# Mutational analysis of an antibody Fv against an elapid DUF4939 domain-containing protein

The target was a DUF4939 domain-containing protein from Elapidae, or possibly one domain of it: IKGMGKKGGSSRPGAPVGAIARRRRTPKVPPLEVKYGGDPKELGFFLAQVWNHMEEYGEDFSSEAAKVRCVTRALEGTAAKWMVTLHNDNDPLLMNYDLFMTRLQGWIE

The starting binder was an antibody Fv: VH: QVQLVQSGAEVKKPGASVKVSCKAFGYTFTSHLAHWVRQAPGQGLEWVGWIRPRSGRTNYAQKFQGRVTMTRDTSISTAYMELSRLRSDDTAVYYCARLGPIHTSFAIWGQGTMVTVSS VL: DIQMTQSPSSVSASVGDRVTIACRASESIYSLLNWYQQRPGKAPQLLIYAASKLESGVPSRFSGSGSGTDFTLTINSLQPEDFATYYCQQGLRSPRTFGGGTKLEIK

Structure prediction before any mutation:
């Protein structure tokens, strides 16, 4: 899901000239352990799972977009179809975790 | 089997500090928050805060801000909670706890550490 | 903070009885309501998460229901080991708040 984000990437002092300076790696965040397929009765549980996941790991994401990708990888079925429409439209929600979650929360309708 | 094992009971005087430990077994300590919850005698459960073992970052309930310090030693998979300037109403059982794999509920609890504050 | 209110604060019942315990949240928590059992001198144990889902190893005589703000724990055919204190807790966000507890005592 995530592995490329920038998080304060820095070179170590004293790296040899001509050697690729080692980038400070962003810690890997484990994937969500639940999926969400679009059943309205399960949405609240899924949202809480995501919110709690971000409480544990949110500081380790390289960007807002990385947080959104973490969530979208857990979407299936009807929810995944909605996510595909966002990608097809290059929707700004894909770059803003808080707005993405607000829109997902409104999904129940 | 996932388990949290806490240090033994403590008796302290008002104004002192106490440091309770919580050693984790059976899971990757640095992959989960360590939560602390307390329970005064005959009373309900009260969330104190959490520490993220990977980074040492903490989040404390407002009531404890300024008096609680949570730390950890990742080499021995142990979390610590220190409470300073103890008062008699800090007498409680202090639990460490971890969320289960679903992240919404405390599925794993330590056995508790009784801290008694008396003059 | 989300306030959680339990009722009753205590219940006297006999082995074999059916008991219900209520929990109310001060705002909607969807289905994110957990129930814990605490026996005297022991740590709490998770019974039910997401309002109605039983934790592994929990007997089927326990059930939970509700959504939004109003929730119920039901224990069918009480057994001797069920005499304990029960807490609800909202799983929506920190600070993780608990109900005041319901002590279930043998009649």
């Amino acid at each position: 899901i995530k592995g490329m984000g920038k998080k304060g990437g820095s070179s170590r002092p004293g790296a040899p000239v001509g050697a690729i300076a080692r980038r400070r790696r962003t810690p890997k965040v484990p994937p969500l352990e639940v999926k969400y397929g679009g059943d309205p009765k399960e949405l609240g549980f899924f949202l809480a799972q995501v919110w709690n996941h971000m409480e544990e790991y949110g500081e380790d994401f390289s960007s807002e977009a990385a947080k959104v990708r973490c969530v979208t990888r857990a979407l299936e079925g009807t929810a995944a179809k909605w996510m595909v429409t966002l990608h097809n439209d290059n929707d700004p929600l894909l770059m803003n975790y808080d707005l993405f979650m607000t829109r997902l929360q409104g999904w129940i309708e | 089997q996932v388990q949290l094992v806490q240090s033994g009971a403590e008796v302290k005087k008002p104004g002192a500090s106490v440091k309770v430990s919580c050693k984790a077994f059976g899971y990757t300590f640095t992959s989960h928050l360590a939560h602390w919850v307390r329970q005064a005698p005959g009373q309900g459960l009260e969330w104190v805060g959490w520490i993220r073992p990977r980074s040492g970052r903490t989040n404390y309930a407002q009531k404890f801000q300024g008096r609680v310090t949570m730390t950890r030693d990742t080499s021995i998979s142990t979390a610590y909670m220190e409470l300073s300037r103890l008062r008699s109403d800090d007498t409680a059982v202090y639990y460490c706890a971890r969320l289960g794999p679903i992240h919404t509920s405390f599925a794993i609890w330590g056995q508790g550490t009784m801290v008694t504050v008396s003059s | 903070d989300i306030q959680m209110t339990q009722s009753p604060s205590s219940v006297s019942a006999s082995v074999g009885d059916r008991v219900t315990i209520a929990c109310r949240a001060s705002e909607s928590i969807y289905s994110l309501l957990n129930w814990y059992q605490q026996r005297p001198g022991k740590a709490p144990q998770l019974l039910i998460y997401a309002a109605s889902k039983l934790e592994s190893g929990v007997p089927s005589r326990f059930s939970g229901s509700g959504s939004g703000t109003d929730f119920t724990l039901t224990i069918n055919s009480l057994q001797p080991e069920d005499f304990a204190t029960y807490y609800c807790q909202q799983g929506l966000r920190s600070p993780r708040t608990f109900g005041g507890g319901t002590k279930l005592e043998i009649k």

The site was a largely helical stretch of the target from Gly44 to Asp60, together with Pro27 in a loop. It ran from a nonpolar patch at Gly44, Phe45 and Ala48, through Trp51, Asn52 and His53, to an acidic end where Glu55, Glu56, Glu59 and Asp60 flanked Tyr57. Binder residues are marked VH or VL, unmarked residues belong to the target, and numbering is sequential along each chain. All structures and binding outcomes were predicted by computation, and none was measured.

## Step 1: VL S31F

VL Ser31, in CDR-L1, grazed Phe45 and was changed to phenylalanine. Taken on its own, S31F was predicted to disfavor binding strongly, and the starting design remained the current lead. The variant could not be placed reliably on the target, perhaps because there was too little room for a large ring.

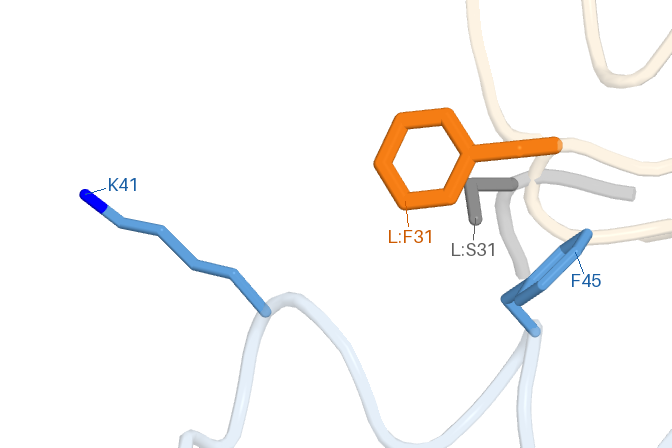
VL S31F near Lys41 and Phe45, with the old side chain in gray, the new one in orange and target residues in blue. These views use one predicted model apiece and draw its polar contacts as dashes; some don't hold up in repeat predictions, and the text doesn't count them.

## Step 2: VL G91F

Phenylalanine replaced VL Gly91 of CDR-L3, whose backbone hydrogen-bonded to Asn52. Put simply, the binder was expected to stick just as before, and G91F was not kept. The backbone bond survived and the ring lay against Asn52. Elsewhere, VL Tyr30 lost its hydrogen bond to Gln105 while the VH Leu33 backbone bonded to Glu56, so gains and losses may have cancelled.

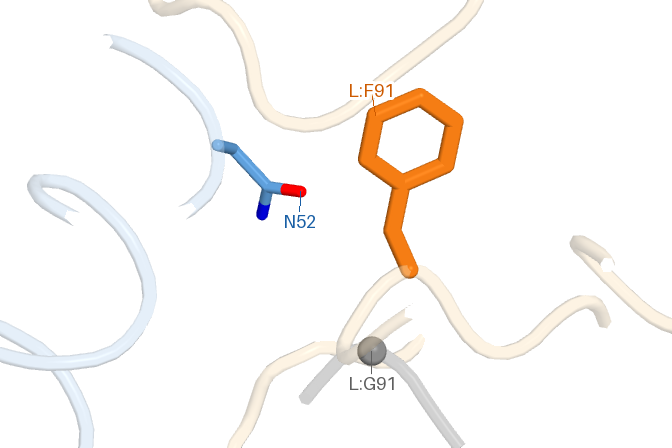
VL G91F beside Asn52.

## Step 3: VH S31T

VH Ser31, in CDR-H1, made a backbone hydrogen bond to Tyr57 and was mutated to threonine. The binder bearing S31T performed like the current lead in the predictions and was set aside. Threonine made the same bond, as might be expected of a main-chain interaction, and some packing lost around Gly44 and Phae45 carried no evident net cost.

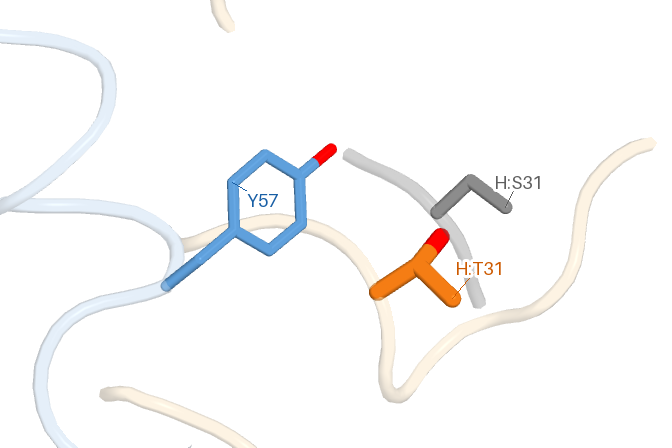
VH S31T beside Tyr57.

## Step 4: VH H32R

The neighboring VH His32, in only marginal contact with Glu56, became arginine. As a result of H32R, predicted affinity was gained, and the variant became the current lead. The arginine formed a salt bridge with Glu56 and rested against Tyr57, its length and positive charge probably suiting this acidic surface better than histidine. VH His103 also gained a hydrogen bond to His53 and the VH Leu33 backbone bonded to Glu56, although VH Ser31 lost its bond to Tyr57.

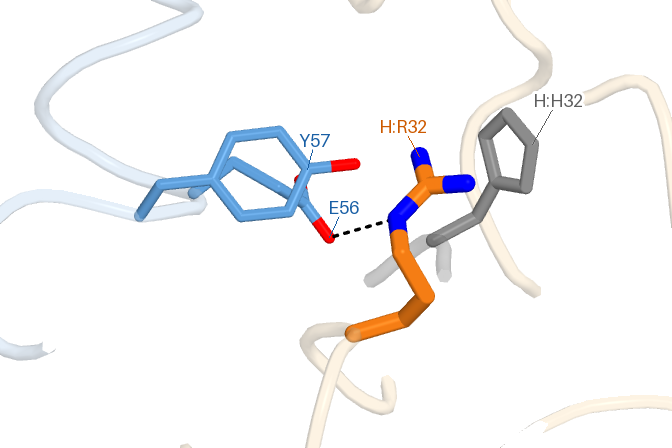
VH H32R with Glu56 and Tyr57.

## Step 5: VH R32Y

VH Arg32, now paired with Glu56 and lying against Tyr57, was exchanged for tyrosine. Carrying R32Y, the modelled complex appeared far less stable than the current lead, so arginine stayed. No dependable binding mode emerged. A neutral ring cannot form the salt bridge, which plausibly contributed to the loss.

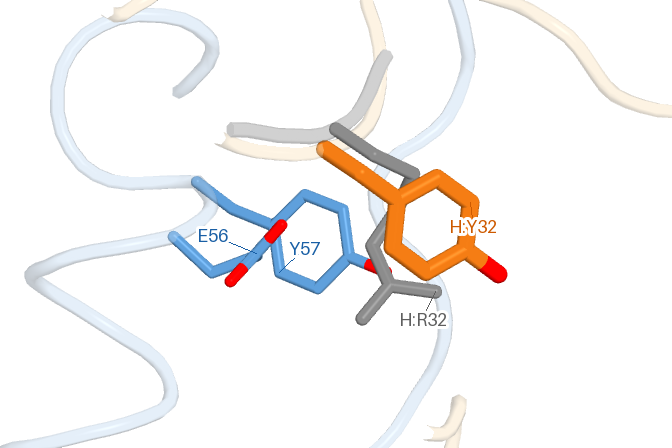
VH R32Y laid onto the earlier design's pose, with Glu56 and Tyr57.

## Step 6: VH L33K/R57F

Lysine replaced VH Leu33, which lay against Glu55 and Glu56, and phenylalanine replaced VH Arg57 of CDR-H2, which formed a salt bridge with Glu59. Taken together, L33K/R57F was predicted to disfavor binding strongly and was discarded. The variant's position on the target was uncertain. Either lost leucine packing or the lost salt bridge could have been responsible, and a new positive charge near the glutamates apparently did not compensate.

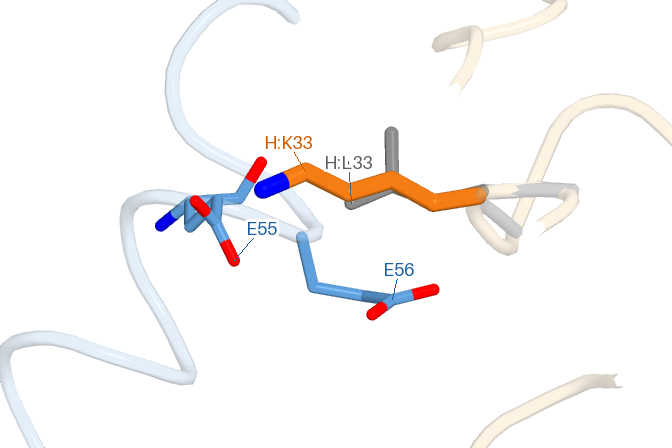
VH L33K laid onto the earlier design's pose, with Glu55 and Glu56.

## Step 7: VH R32K/VL Y30Q

VH Arg32, the partner of Glu56 and Tyr57, became lysine, while VL Tyr30, which covered Gly44, became glutamine. Put simply, the pair was expected to make the binder stick less tightly, and it was not kept. Glutamine still covered Gly44, but lysine only brushed Glu56 and Tyr57 and made no salt bridge. This suggested that charge alone could not stand in for arginine, although the two mutations were not separated.

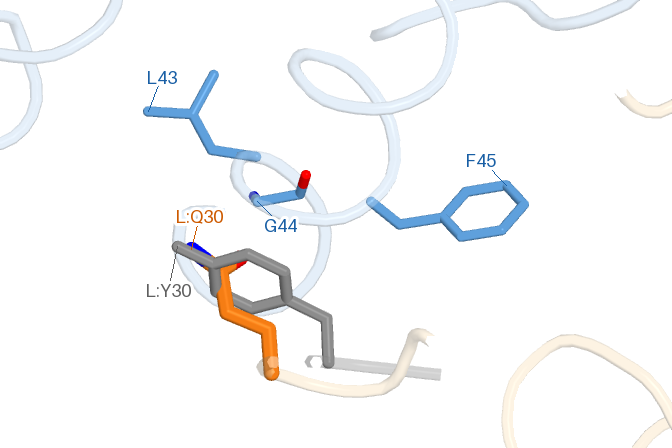
VL Y30Q near Leu43, Gly44 and Phe45.

## Step 8: VL R96Y

VL Arg96, in CDR-L3, hydrogen-bonded to Asn52 and formed a salt bridge with Glu55 before its mutation to tyrosine. The binder bearing R96Y underperformed the current lead by a wide predicted margin and was dropped. It yielded no trustworthy model of the complex. Tyrosine probably could not reproduce a guanidinium group serving both an amide and a carboxylate at the center of the site.

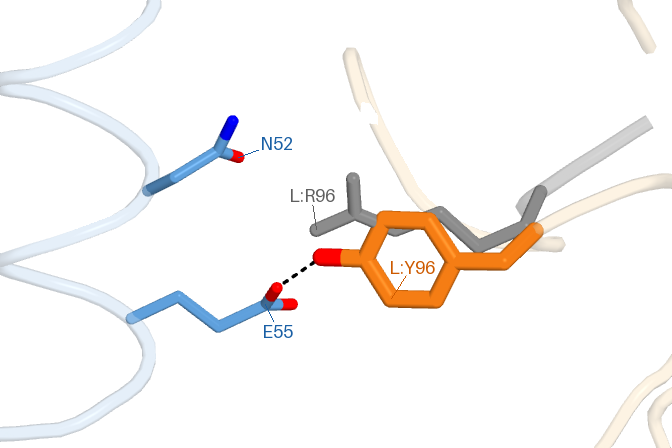
VL R96Y with Asn52 and Glu55.

## Step 9: VL G91L

VL Gly91, with its backbone bond to Asn52, was this time changed to leucine. As a result of G91L, much predicted affinity was lost, and glycine was retained. The binder shifted, leaving leucine in slight contact with Trp51 and Asn52, and VH Arg32 and VH His103 lost their bonds to Glu56 and His53, respectively. Since phenylalanine had been tolerated, size alone was an unlikely cause; a branched side chain may have fitted less easily than a flat ring.

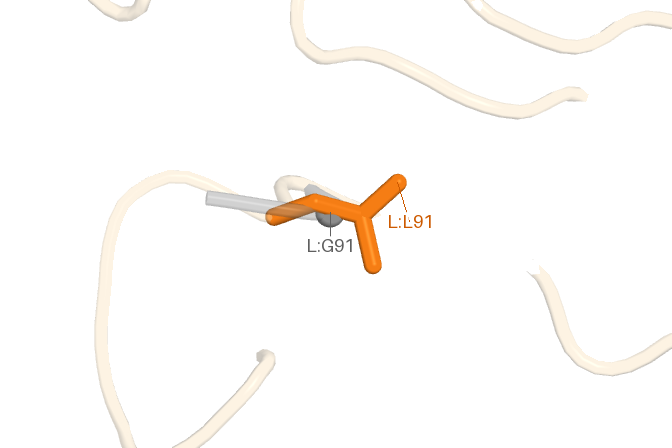
VL G91L, with the old binder laid onto the new pose.

## Step 10: VH R52N/H103G

VH Arg52, in CDR-H2, bonded to the backbone of Glu55 and Glu56 and paired with Glu59. VH His103, in CDR-H3, contacted Asn52, His53 and Tyr57. They became asparagine and glycine, respectively. Carrying R52N/H103G, the modelled complex appeared less stable than the current lead, which was left unchanged.

Asparagine still bonded to the Glu56 backbone but did not engage Glu59, and glycine offered only a backbone bond to Asn52. Both truncations removed side-chain contacts, so either could have accounted for the decline.

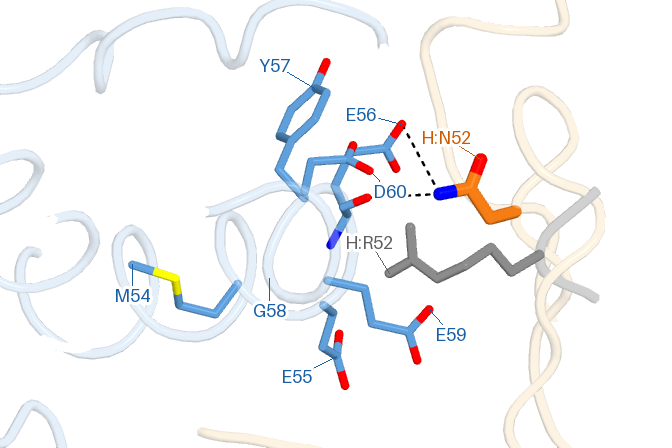
VH R52N beside the target segment from Met54 to Asp60.

## Step 11: VH L33F/VL Y30N

Phenylalanine replaced VH Leu33, which lay against Glu55 and Glu56, and asparagine replaced VL Tyr30 over Gly44. Taken as a pair, the mutations were predicted to disfavor binding strongly and were not carried forward. No reliable placement was obtained. Crowding by the larger ring was one possible cause and loss of the tyrosine's packing another.

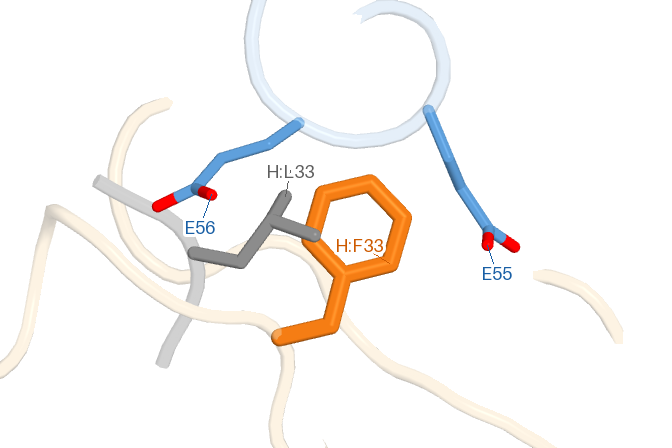
VH L33F with Glu55 and Glu56.

## Step 12: VH H103L

VH His103, which hydrogen-bonded to His53 and also lay against Asn52 and Tyr57, was mutated to leucine. Put simply, H103L was expected to make the binder stick more tightly, and it joined VH H32R in the current lead. Leucine nestled among Asn52, His53, Glu56 and Tyr57, and its backbone bonded to Asn52. Nonpolar contact with this face of the helix was probably worth more than the histidine's hydrogen bond, for which water can compete.

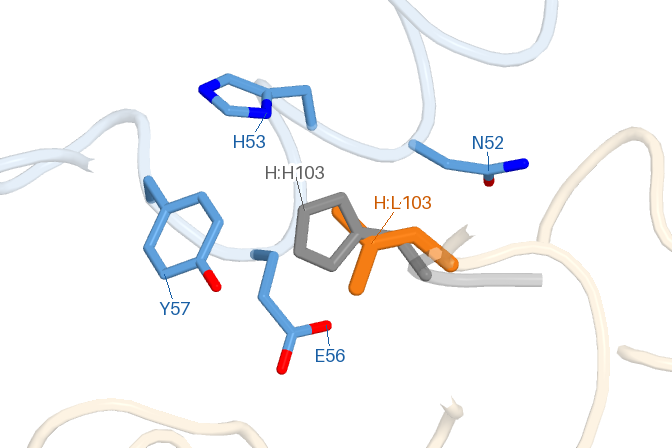
VH H103L with Asn52, His53, Glu56 and Tyr57.

## Step 13: VL E55Q

VL Glu55, in CDR-L2, had no persistent contact with the target and was changed to glutamine. The binder bearing E55Q was predicted to perform like the current lead and was not adopted. Glutamine likewise made no lasting contact, so the charge removed was probably too remote to matter.

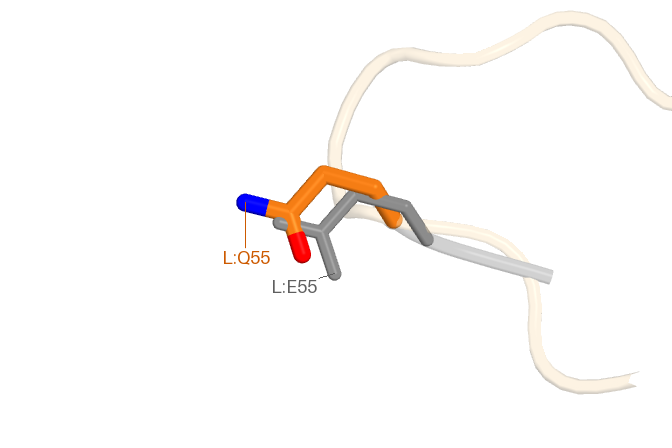
VL E55Q, with no target residue close enough to be drawn.

## Step 14: VH R57Y/VL R93N

Tyrosine replaced VH Arg57, a salt-bridge partner of Glu59, and asparagine replaced VL Arg93, which skimmed Asn52. As a result, predicted affinity was lost, and both arginines were retained. Asparagine made a similarly faint contact, whereas tyrosine lay against Glu59 without pairing with its charge. VH Ile102 also lost its backbone bond to Gln49. The missing salt bridge was a plausible cause, although neither mutation was tested alone.

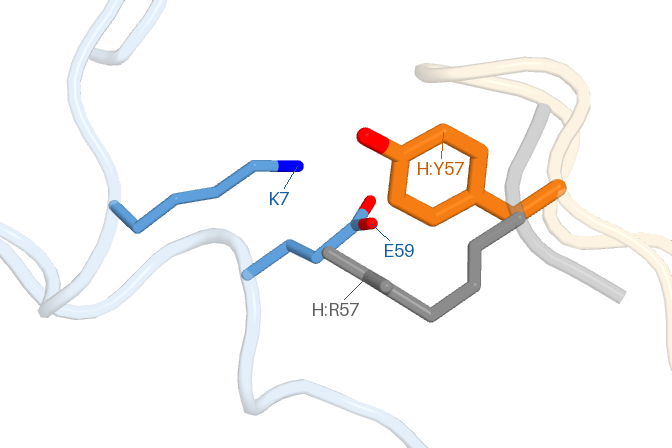
VH R57Y near Lys7 and Glu59.

## Step 15: VH I102D/VL L92K

VH Ile102, whose backbone bonded to Gln49, became aspartate, and VL Leu92, which rested on Ala48 and Trp51, became lysine. Carrying both, the modelled complex appeared more stable than the current lead and replaced it.

The contacts did not explain this gain. Aspartate only grazed Gln49, and lysine lay loosely by Ala48, Trp51 and Asn52. VL Tyr30 gained contact with Phe45, but VH Leu103 lost its backbone bond to Asn52, and VL Leu32 and VL Ala50 lost some packing. Neither mutation could be credited individually.

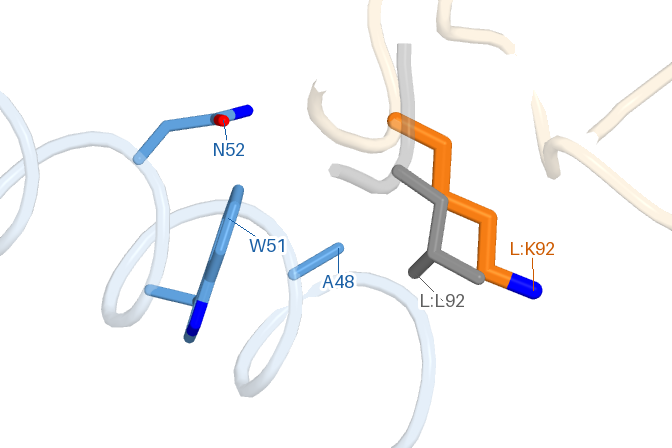
VL L92K with Ala48, Trp51 and Asn52.

## Step 16: VL S31P

VL Ser31, still in glancing contact with Phe45, was changed to proline. Taken on its own, S31P appeared binding-neutral in the prediction and was not kept. Proline settled against Phe45 without evident benefit. Its compact ring may have fitted where the larger phenylalanine had not.

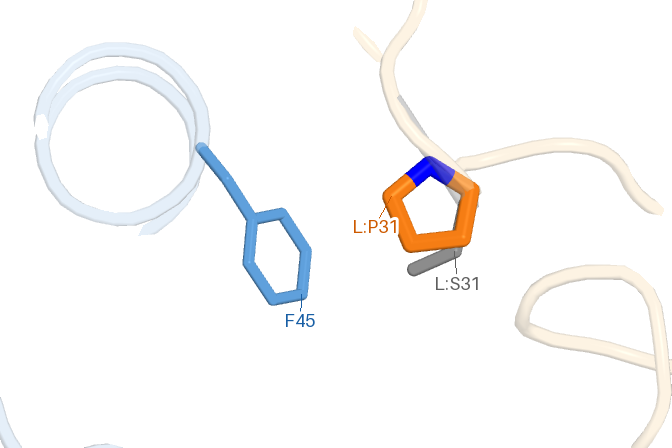
VL S31P beside Phe45.

## The combined design: VH H32R/I102D/H103L with VL L92K

The best design overall carried the mutations of steps 4, 12 and 15: VH: QVQLVQSGAEVKKPGASVKVSCKAFGYTFTSRLAHWVRQAPGQGLEWVGWIRPRSGRTNYAQKFQGRVTMTRDTSISTAYMELSRLRSDDTAVYYCARLGPDLTSFAIWGQGTMVTVSS VL: DIQMTQSPSSVSASVGDRVTIACRASESIYSLLNWYQQRPGKAPQLLIYAASKLESGVPSRFSGSGSGTDFTLTINSLQPEDFATYYCQQGKRSPRTFGGGTKLEIK

It was predicted to bind far better than the starting Fv, and its interface was modelled with confidence.

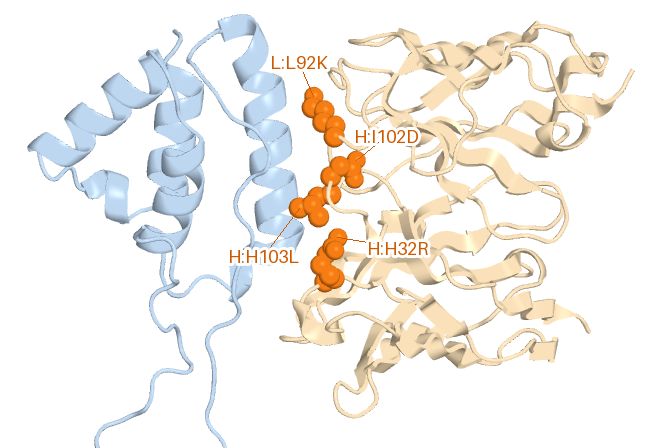
The whole final complex, with the target in pale blue, the binder in pale orange and the side chains that differ from the start as orange spheres.

## What the target wanted from a binder

The predictions favored arginines facing the acidic end of the site. VH Arg32 paired with Glu56, VH Arg52 and VH Arg57 with Glu59, VH Arg54 with Asp60, and VL Arg96 with Glu55. Single mutations supported this preference at VH 32 and VL 96, whereas VH 52 and VH 57 were altered only alongside other positions. VH Arg54 was never varied, nor were VH Trp50, VH Ser55 and VL Ser94, which hydrogen-bonded to the glutamates.

Alongside these charges, the predictions favored a medium-sized nonpolar side chain at VH 103, where leucine lay against His53 and Tyr57, and they were consistent with keeping leucine at VH 33. At the other end, VL Tyr30 and VL Leu32 covered the patch around Phe45. Aspartate at VH 102 and lysine at VL 92 were favored as a pair, for reasons that remained unclear.

The clearest changes to avoid, on predicted binding, were tyrosine at VH 32 or VL 96, phenylalanine at VL 31 and leucine at VL 91. More generally, every variant that gave up an arginine paired with a target glutamate was predicted to bind less well, even when lysine took its place.